Mutational analysis of a nanobody designed against a DsbD N-terminal domain-containing protein

The target was a thiol:disulfide interchange protein DsbD N-terminal domain-containing protein from Bacteroidota.

Target sequence: MEKHCAMKDMRTIALALSLFAGLPLSAQLNPVSWTFESRALGEGEYELVMTADLDPGWNIYSQYLESDDGPVRTSFYFELPDGVELLGKTSEEGHRKEGYDSLFDMNVVKFSGRVVFRQRVKAPAGGHIQGAVEYMTCDDERCLPPREVPFSIALQ

Starting nanobody (VHH), numbered sequentially along the chain: EVQLLESGGGLVQPGGSLRLSCAASGRTSIINLMGWFRQAPGKGREFVATIYRSGKVTYYGDSVKGRFTISRDNSKNTAYLQMNSLRAEDTAVYYCAAAVRPSSLWLTPRGYDYWGQGTQVTVSS

Predicted complex (target, then binder):
Amino acid sequence: MEKHCAMKDMRTIALALSLFAGLPLSAQLNPVSWTFESRALGEGEYELVMTADLDPGWNIYSQYLESDDGPVRTSFYFELPDGVELLGKTSEEGHRKEGYDSLFDMNVVKFSGRVVFRQRVKAPAGGHIQGAVEYMTCDDERCLPPREVPFSIALQ
Amino acid sequence: EVQLLESGGGLVQPGGSLRLSCAASGRTSIINLMGWFRQAPGKGREFVATIYRSGKVTYYGDSVKGRFTISRDNSKNTAYLQMNSLRAEDTAVYYCAAAVRPSSLWLTPRGYDYWGQGTQVTVSS
Repeated sequence: MEKHCAMKDMRTIALALSLFAGLPLSAQLNPVSWTFESRALGEGEYELVMTADLDPGWNIYSQYLESDDGPVRTSFYFELPDGVELLGKTSEEGHRKEGYDSLFDMNVVKFSGRVVFRQRVKAPAGGHIQGAVEYMTCDDERCLPPREVPFSIALQ
Repeated sequence: EVQLLESGGGLVQPGGSLRLSCAASGRTSIINLMGWFRQAPGKGREFVATIYRSGKVTYYGDSVKGRFTISRDNSKNTAYLQMNSLRAEDTAVYYCAAAVRPSSLWLTPRGYDYWGQGTQVTVSS
């Protein structure tokens, strides 16, 4: 019996249909869904994984924009108590578009669909990494207010 | 240094209209976001509307959406608030505000770096 295949397909289909079909018209005011998780890399190191899932037509903006004159960039703030250290920069992976954005009248780097941000950390086992993400989302015609989403990422 | 000067306030009947202006002077090239807040007696400053330098990114408070329109003319370093279908609850001192950089605080007073002295709008039957 292919329990994993059936459950995975049914959960994926149900989740996708539920998110898409269950959203009211007013939920276009919240088109970005965040999930936060970690994975152990061994030797006291972890990879924090912060994922944004965007409704069709909506974008968020790179952490590494060249100018502060446009959209609010995506920014991660991590609390760093004793024993917690960030290793390197937060990476970005997703459907990347770079070019002129007419809403801001400038060149920007933005992402649509699913965007995965990854940050390596050195930390004691068994805890949580507290922090927040600041971001702004726009479609082709309008922008929503920038938001700050707090998170608590369990170190697994 | 940036200075903001509001004008256009006054007394108006319910259902009427007013247009507020906010002229910026000084180092205006650093301003990205211009907006309006209002404060009724005994209350905190309520977000009304904001607009980016491009003139194309705007946002409105729920209580004014559909009735108020923000715009700006960068050649005059001036933002405008067209207020239509005015109601008694719109009575307040209206403050112009400006920010060098937009942030997640742009719906609150803390998101703005510069402030005008305010102009009174009174909607009275």

All structures and effects described here were computed by structure prediction, and none was measured.

Variant 1. R53K/S54A/L105S was made in the starting design. In CDR2, R53 formed a salt bridge with target D69, while S54 lay against target F104 and hydrogen-bonded to the backbone of target L103. L105 in CDR3 had no stable contact. Computed binding went down, and the starting design remained the lead. A54 still met target F104, and binder P102 reached target V72, but the salt bridge and the L103 bond were gone, as was a bond from binder K56 to the target S102 backbone. These polar losses may explain the decline, although no single mutation could be blamed.

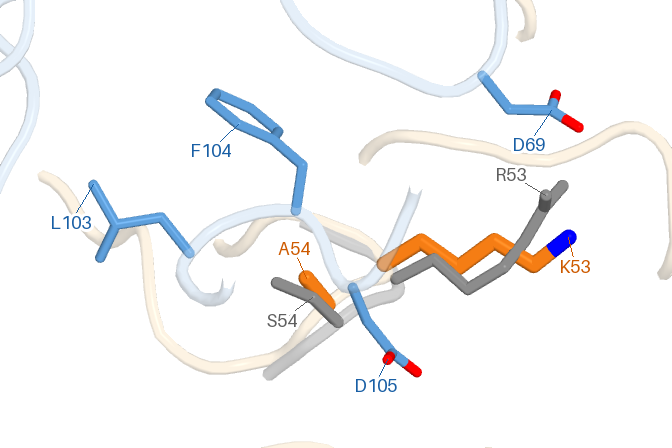
R53K and S54A near target D69, L103 and F104, with old side chains in gray, new ones in orange and target residues in blue. Dashes in these pictures mark polar contacts in a single prediction; some don't hold up in repeat predictions, and the text doesn't count them.

Variant 2. S54A/W106M paired the same alanine substitution with a change in CDR3, where W106 covered target M136, P145 and P146. The variant ranked better and became the current lead. A54 kept its contact with target F104, and binder M106 touched only target P146. Binder Y59 newly rested on target L144 and hydrogen-bonded to its backbone. The slimmer residue at 106 may have let this loop settle against Y59, but the two mutations were not separated.

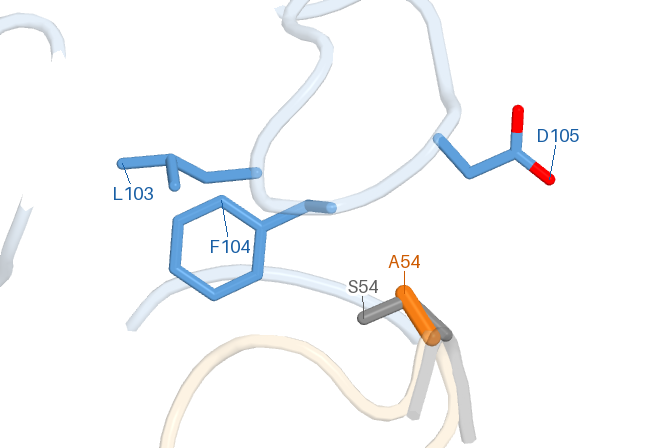
S54A beside target L103, F104 and D105.

Variant 3. Y52R/Y59L replaced both CDR2 tyrosines. Y52 sat on target F104 and M136, while Y59 lay along the target L144–P146 loop and bonded to its backbone. The pair was predicted to be severely damaging, and no reliable binding pose emerged. Arginine probably suited the nonpolar patch poorly, and leucine lacks the hydroxyl and flat ring of tyrosine.

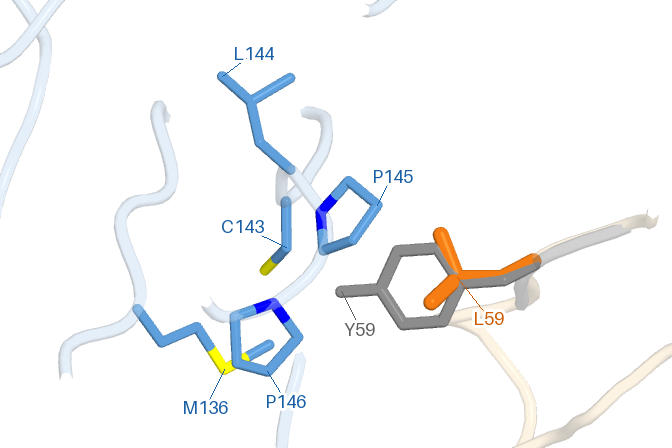
Y59L superimposed on the earlier design's pose, with target M136 and C143–P146.

Variant 4. Y52W/K56R altered the tyrosine on target F104 and M136 and the CDR2 lysine that hydrogen-bonded to the target S102 backbone. The combination was predicted to be tolerated, ranking about level with the current lead, which was retained. W52 kept both contacts and extended to target G70 and P71, and R56 preserved the bond. Each replacement apparently did the job of its predecessor, and the larger ring brought no net gain.

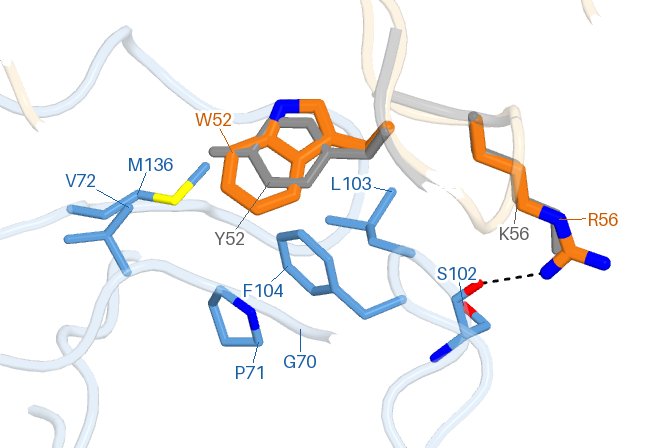
Y52W and K56R with target G70, P71, S102, F104 and M136.

Variant 5. Y52I/K56W/S104I changed the same two CDR2 positions along with S104 in CDR3, which hydrogen-bonded to target E134 through both backbone and side chain and touched target P146 and R147. Computed binding fell sharply. I52 met target G70 and F104 but not M136, and W56 only grazed the target. I104 kept the serine's neighbours without its hydrogen bonds, and binder N32 lost its bonds to the target D68 and D69 backbone. Nonpolar bulk seemed a poor substitute for these polar links.

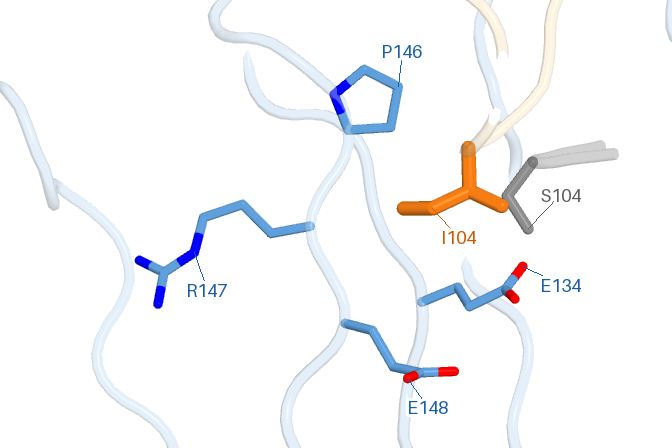
S104I among target E134, P146, R147 and E148.

Variant 6. Y52L/Y59R/S104D removed the tyrosines on target F104/M136 and L144–P146, together with the serine bonded to target E134. It ranked far worse and could not be placed on the target with confidence. Besides the loss of both rings, an aspartate at 104 would be expected to repel the glutamate that serine had engaged.

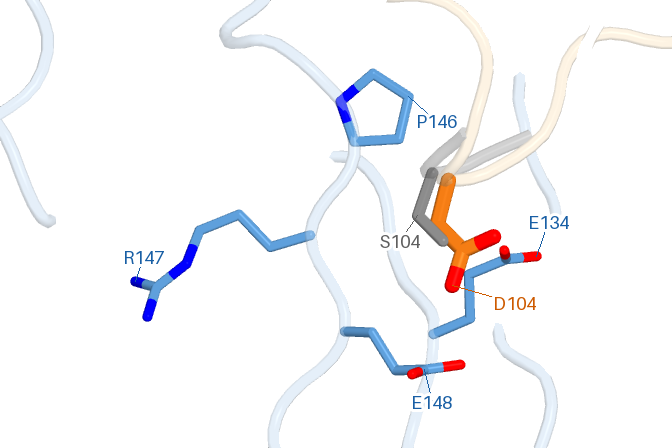
S104D superimposed on the earlier design's pose, with target E134 and P146–E148.

Variant 7. K56W alone replaced the lysine bonded to the target S102 backbone. Computed binding dropped steeply. The tryptophan merely brushed target S102 and L103, and the bond was lost. This mutation could thus account for much of the decline in variant 5. The site appeared to favor a long, flexible hydrogen-bond donor over a rigid ring.

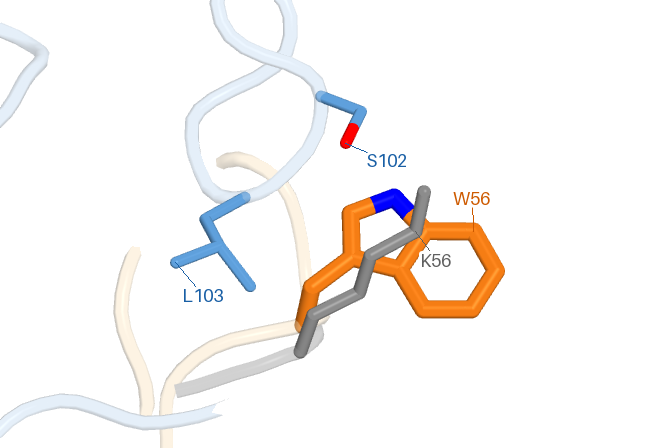
K56W next to target S102 and L103.

Variant 8. R53K alone exchanged the arginine paired with target D69 for another basic residue. It was predicted to be advantageous and was carried forward into a new lead. K53 kept the salt bridge and also lay against D69, while binder P102 gained contact with target V72. Lysine may fit this acidic loop more closely. It had made no stable contact in variant 1, so its effect seemed to depend on the accompanying residues.

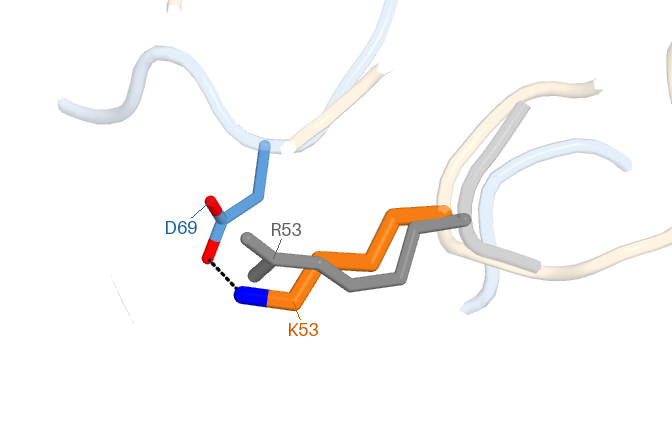
R53K with target D69.

Variant 9. Y52R/Y59S/R101K replaced the two tyrosines, on target F104/M136 and L144–P146, and the CDR3 arginine that formed a salt bridge with target D68 near the like-charged target R73. The variant ranked much worse, with no dependable pose. R101K conserved the charge, so the tyrosine losses were the likelier cause, as in variant 3.

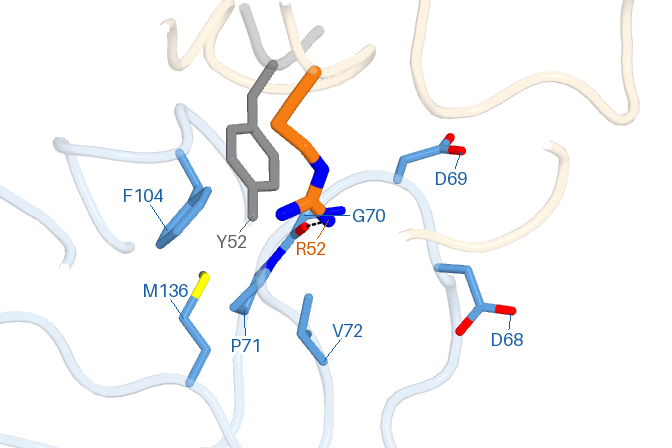
Y52R with target D68–V72, F104 and M136.

Variant 10. Y52M/K56R/Y59I put nonaromatic, hydrophobic residues at the same two tyrosine sites and changed the lysine that engaged target S102 and L103. Computed binding went down markedly. M52 retained only target F104, I59 retained only target P145, and R56 made no more than glancing contact. Hydrophobicity alone apparently could not replace the broad rings or the hydrogen bond made by Y59.

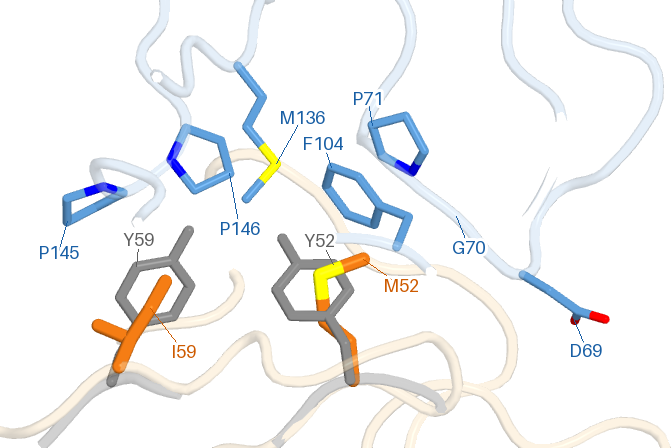
Y52M and Y59I with target F104, M136, P145 and P146.

Variant 11. A54D/Y59I/M106Q altered three binder residues that touched target F104, L144–P146 and P146, respectively. The set was predicted to be highly damaging. The nanobody moved to a different pose, with D54 near the like-charged target D82, Q106 on target L86 and I59 without a lasting contact. Removing a ring while adding polar groups at two nonpolar contacts probably undermined the original site.

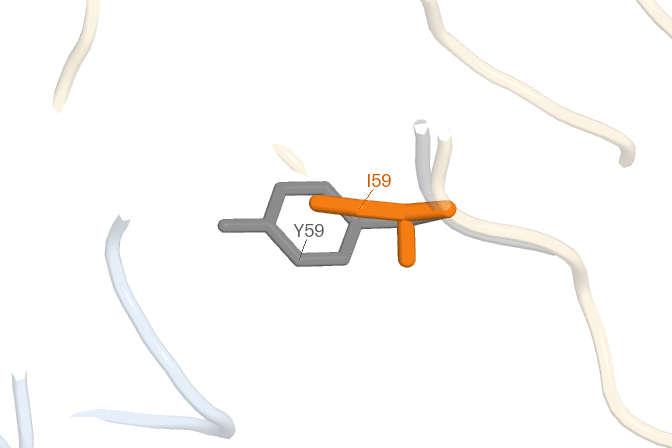
Y59I with the previous binder superimposed and no target residue near enough to be drawn.

Variant 12. S29D/M106F/L107D changed a CDR1 serine that grazed target D69 and two CDR3 residues, M106 on target P146 and L107 on target P145. Computed binding went up, and all three mutations entered the current lead. F106 spanned both prolines, D107 had no stable contact, and D29 stayed peripheral. Binder Y59 gained a hydrogen bond to the target C143 backbone, and binder R101 gained one to target S75. Aromatic rings stack well on proline, making F106 a plausible contributor, but it was not tested alone.

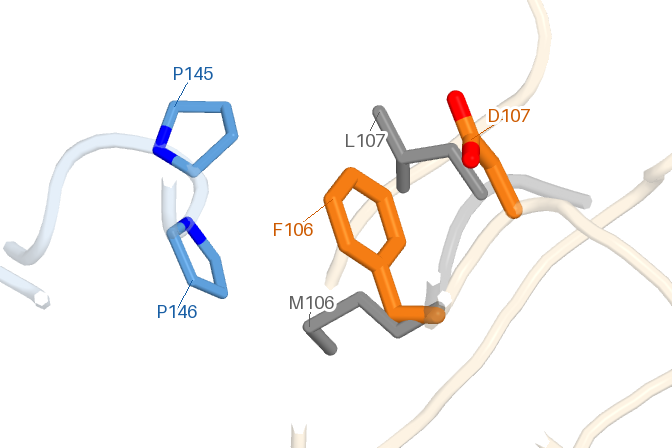
M106F and L107D near target P145 and P146.

Variant 13. N32Q lengthened the CDR1 asparagine that hydrogen-bonded to the backbone of target D68, D69 and G70. The variant ranked worse. Q32 touched D68 and D69 and bonded to the D69 side chain, but the backbone bonds disappeared. Binder K53 also lost its salt bridge, while binder R101 traded its bond to target S75 for a salt bridge with target D68. The extra methylene probably put the amide out of register with the loop.

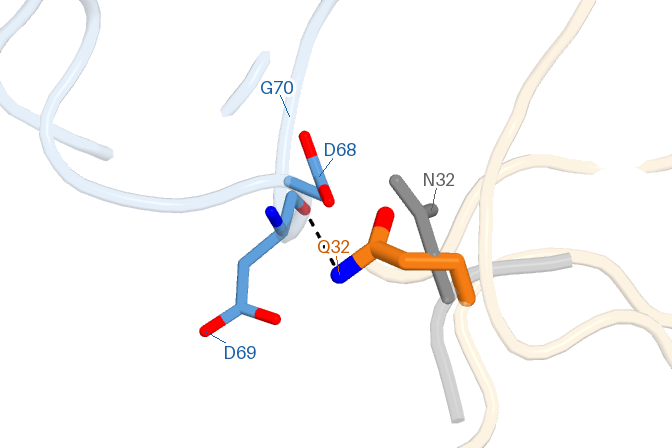
N32Q with target D68, D69 and G70.

Variant 14. Y52K/Y59E introduced charges in place of the tyrosines on target F104/M136 and C143–P146. Computed binding declined greatly. The nanobody docked differently, with K52 bonded to the backbone of target L80, P81 and V84 and E59 making no consistent contact. The largely nonpolar original surface presumably offered little to compensate for burying either charge.

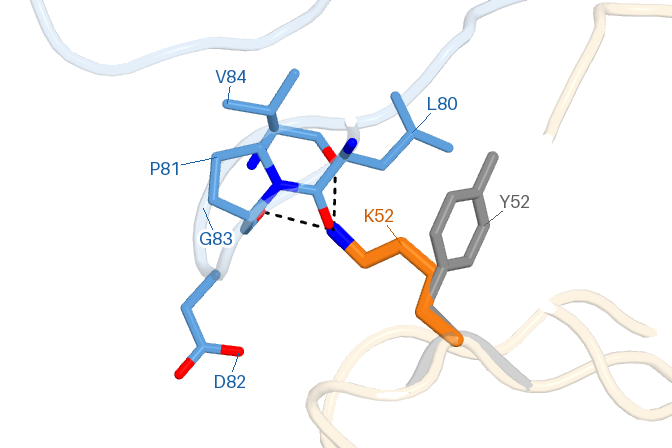
Y52K with target L80–V84 and the previous binder superimposed.

Variant 15. N32Q/R101H changed the asparagine holding the target D68–G70 backbone and the arginine that touched target D68 and bonded to target S75. The pair ranked far worse. Q32 bonded to target D69 and the G70 backbone, while H101 kept only the D68 contact. The salt bridge from binder K53 and the bond from binder Y59 to target C143 were also lost. The decline exceeded that of N32Q alone, suggesting that histidine lacked the reach or charge useful at 101.

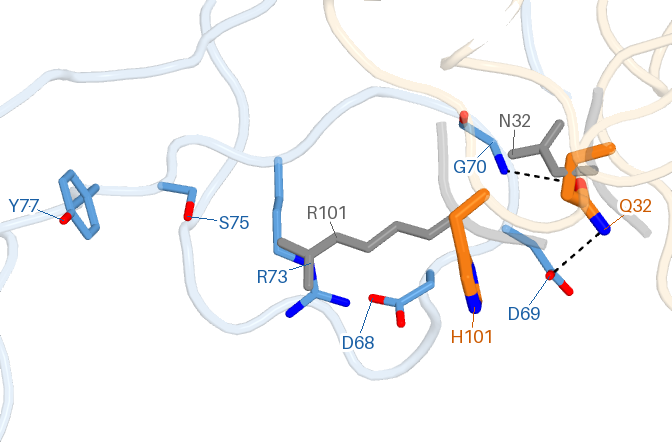
N32Q and R101H with target D68–G70, R73 and S75.

Variant 16. K53Y/A54R/S104Y enlarged the binder residues that paired with target D69, touched target F104 and bonded to target E134, respectively. The changes were predicted to be strongly damaging. Y53 had no stable partner, R54 only skimmed the target, and binder N32 lost its hold on target D69 and G70. Y104 kept the backbone bond to E134 and exchanged the side-chain bond for one to target E148. Disruption around the acidic loop probably outweighed that new contact.

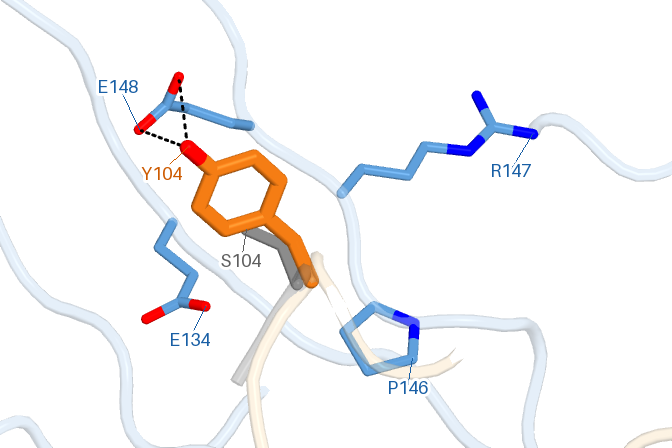
S104Y with target E134, P146, R147 and E148.

Variant 17. V100R replaced a CDR3 valine that lay only marginally against target D68. Computed binding was essentially unchanged, and the mutation was not kept. R100 remained just as marginal, while binder R101 exchanged its bond to target S75 for a salt bridge with target D68. Position 100 seemed too peripheral for the added charge to help.

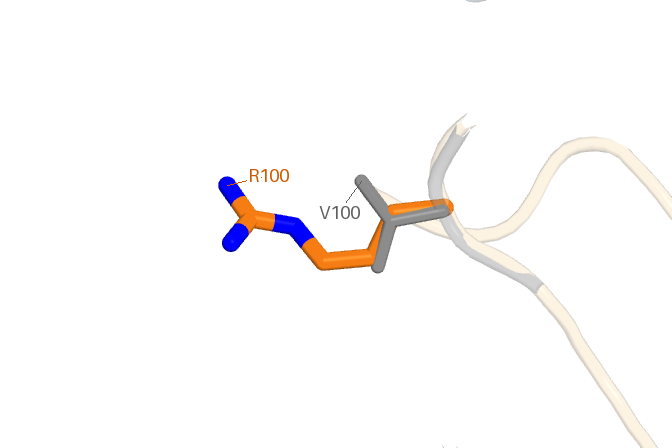
V100R, with no target residue near enough to be drawn.

Variant 18. V57S/Y59N/S104D altered the CDR2 valine on target F104 and C143, the tyrosine along target C143–P146 and the serine bonded to target E134. The variant ranked much worse and gave no trustworthy pose. Loss of nonpolar contact and repulsion from E134 were both plausible causes, and their shares could not be resolved.

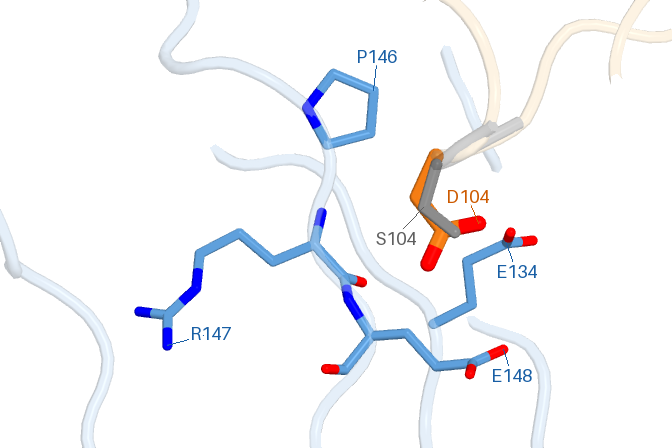
S104D overlaid on the earlier design's pose, beside target E134, P146, R147 and E148.

The best design was variant 12, which carried S29D/R53K/S54A/W106F/L107D relative to the start. It ranked far better than the starting nanobody, and its interface was predicted with confidence.

Final sequence: EVQLLESGGGLVQPGGSLRLSCAASGRTDIINLMGWFRQAPGKGREFVATIYKAGKVTYYGDSVKGRFTISRDNSKNTAYLQMNSLRAEDTAVYYCAAAVRPSSLFDTPRGYDYWGQGTQVTVSS

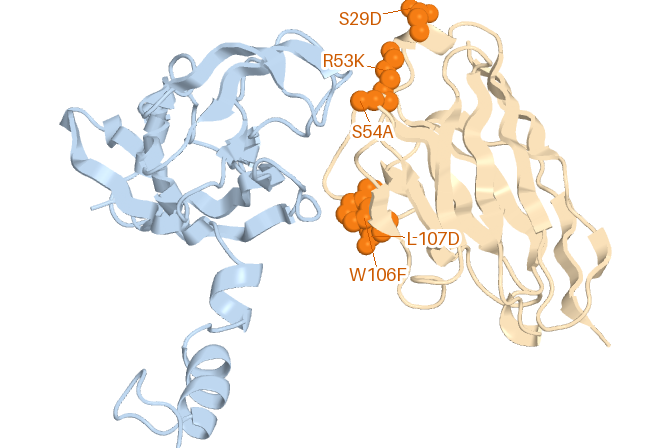
The final complex, with the target in pale blue, the binder in pale orange and side chains that differ from the start as orange spheres.

The predictions favored an aromatic core against this target: tyrosine or tryptophan at binder position 52 on target F104 and M136, and tyrosine at 59 along target C143–P146. Every variant that removed either ring ranked far worse, although each also carried other mutations. In the best design, small nonpolar residues at 54 and 57 flanked target F104, and phenylalanine at 106 covered target P145 and P146.

Around this core, the predictions favored polar side chains of the right length: asparagine at 32 for the target D68–G70 backbone, lysine at 53 for target D69, lysine or arginine at 56 for the target S102 backbone, arginine at 101 near target D68 and S75, and serine at 104 for target E134. Single mutations argued against glutamine at 32 and tryptophan at 56. Combined mutations, less directly, argued against charged or aliphatic residues at 52 and 59, histidine at 101, and acidic or bulky residues at 54 and 104.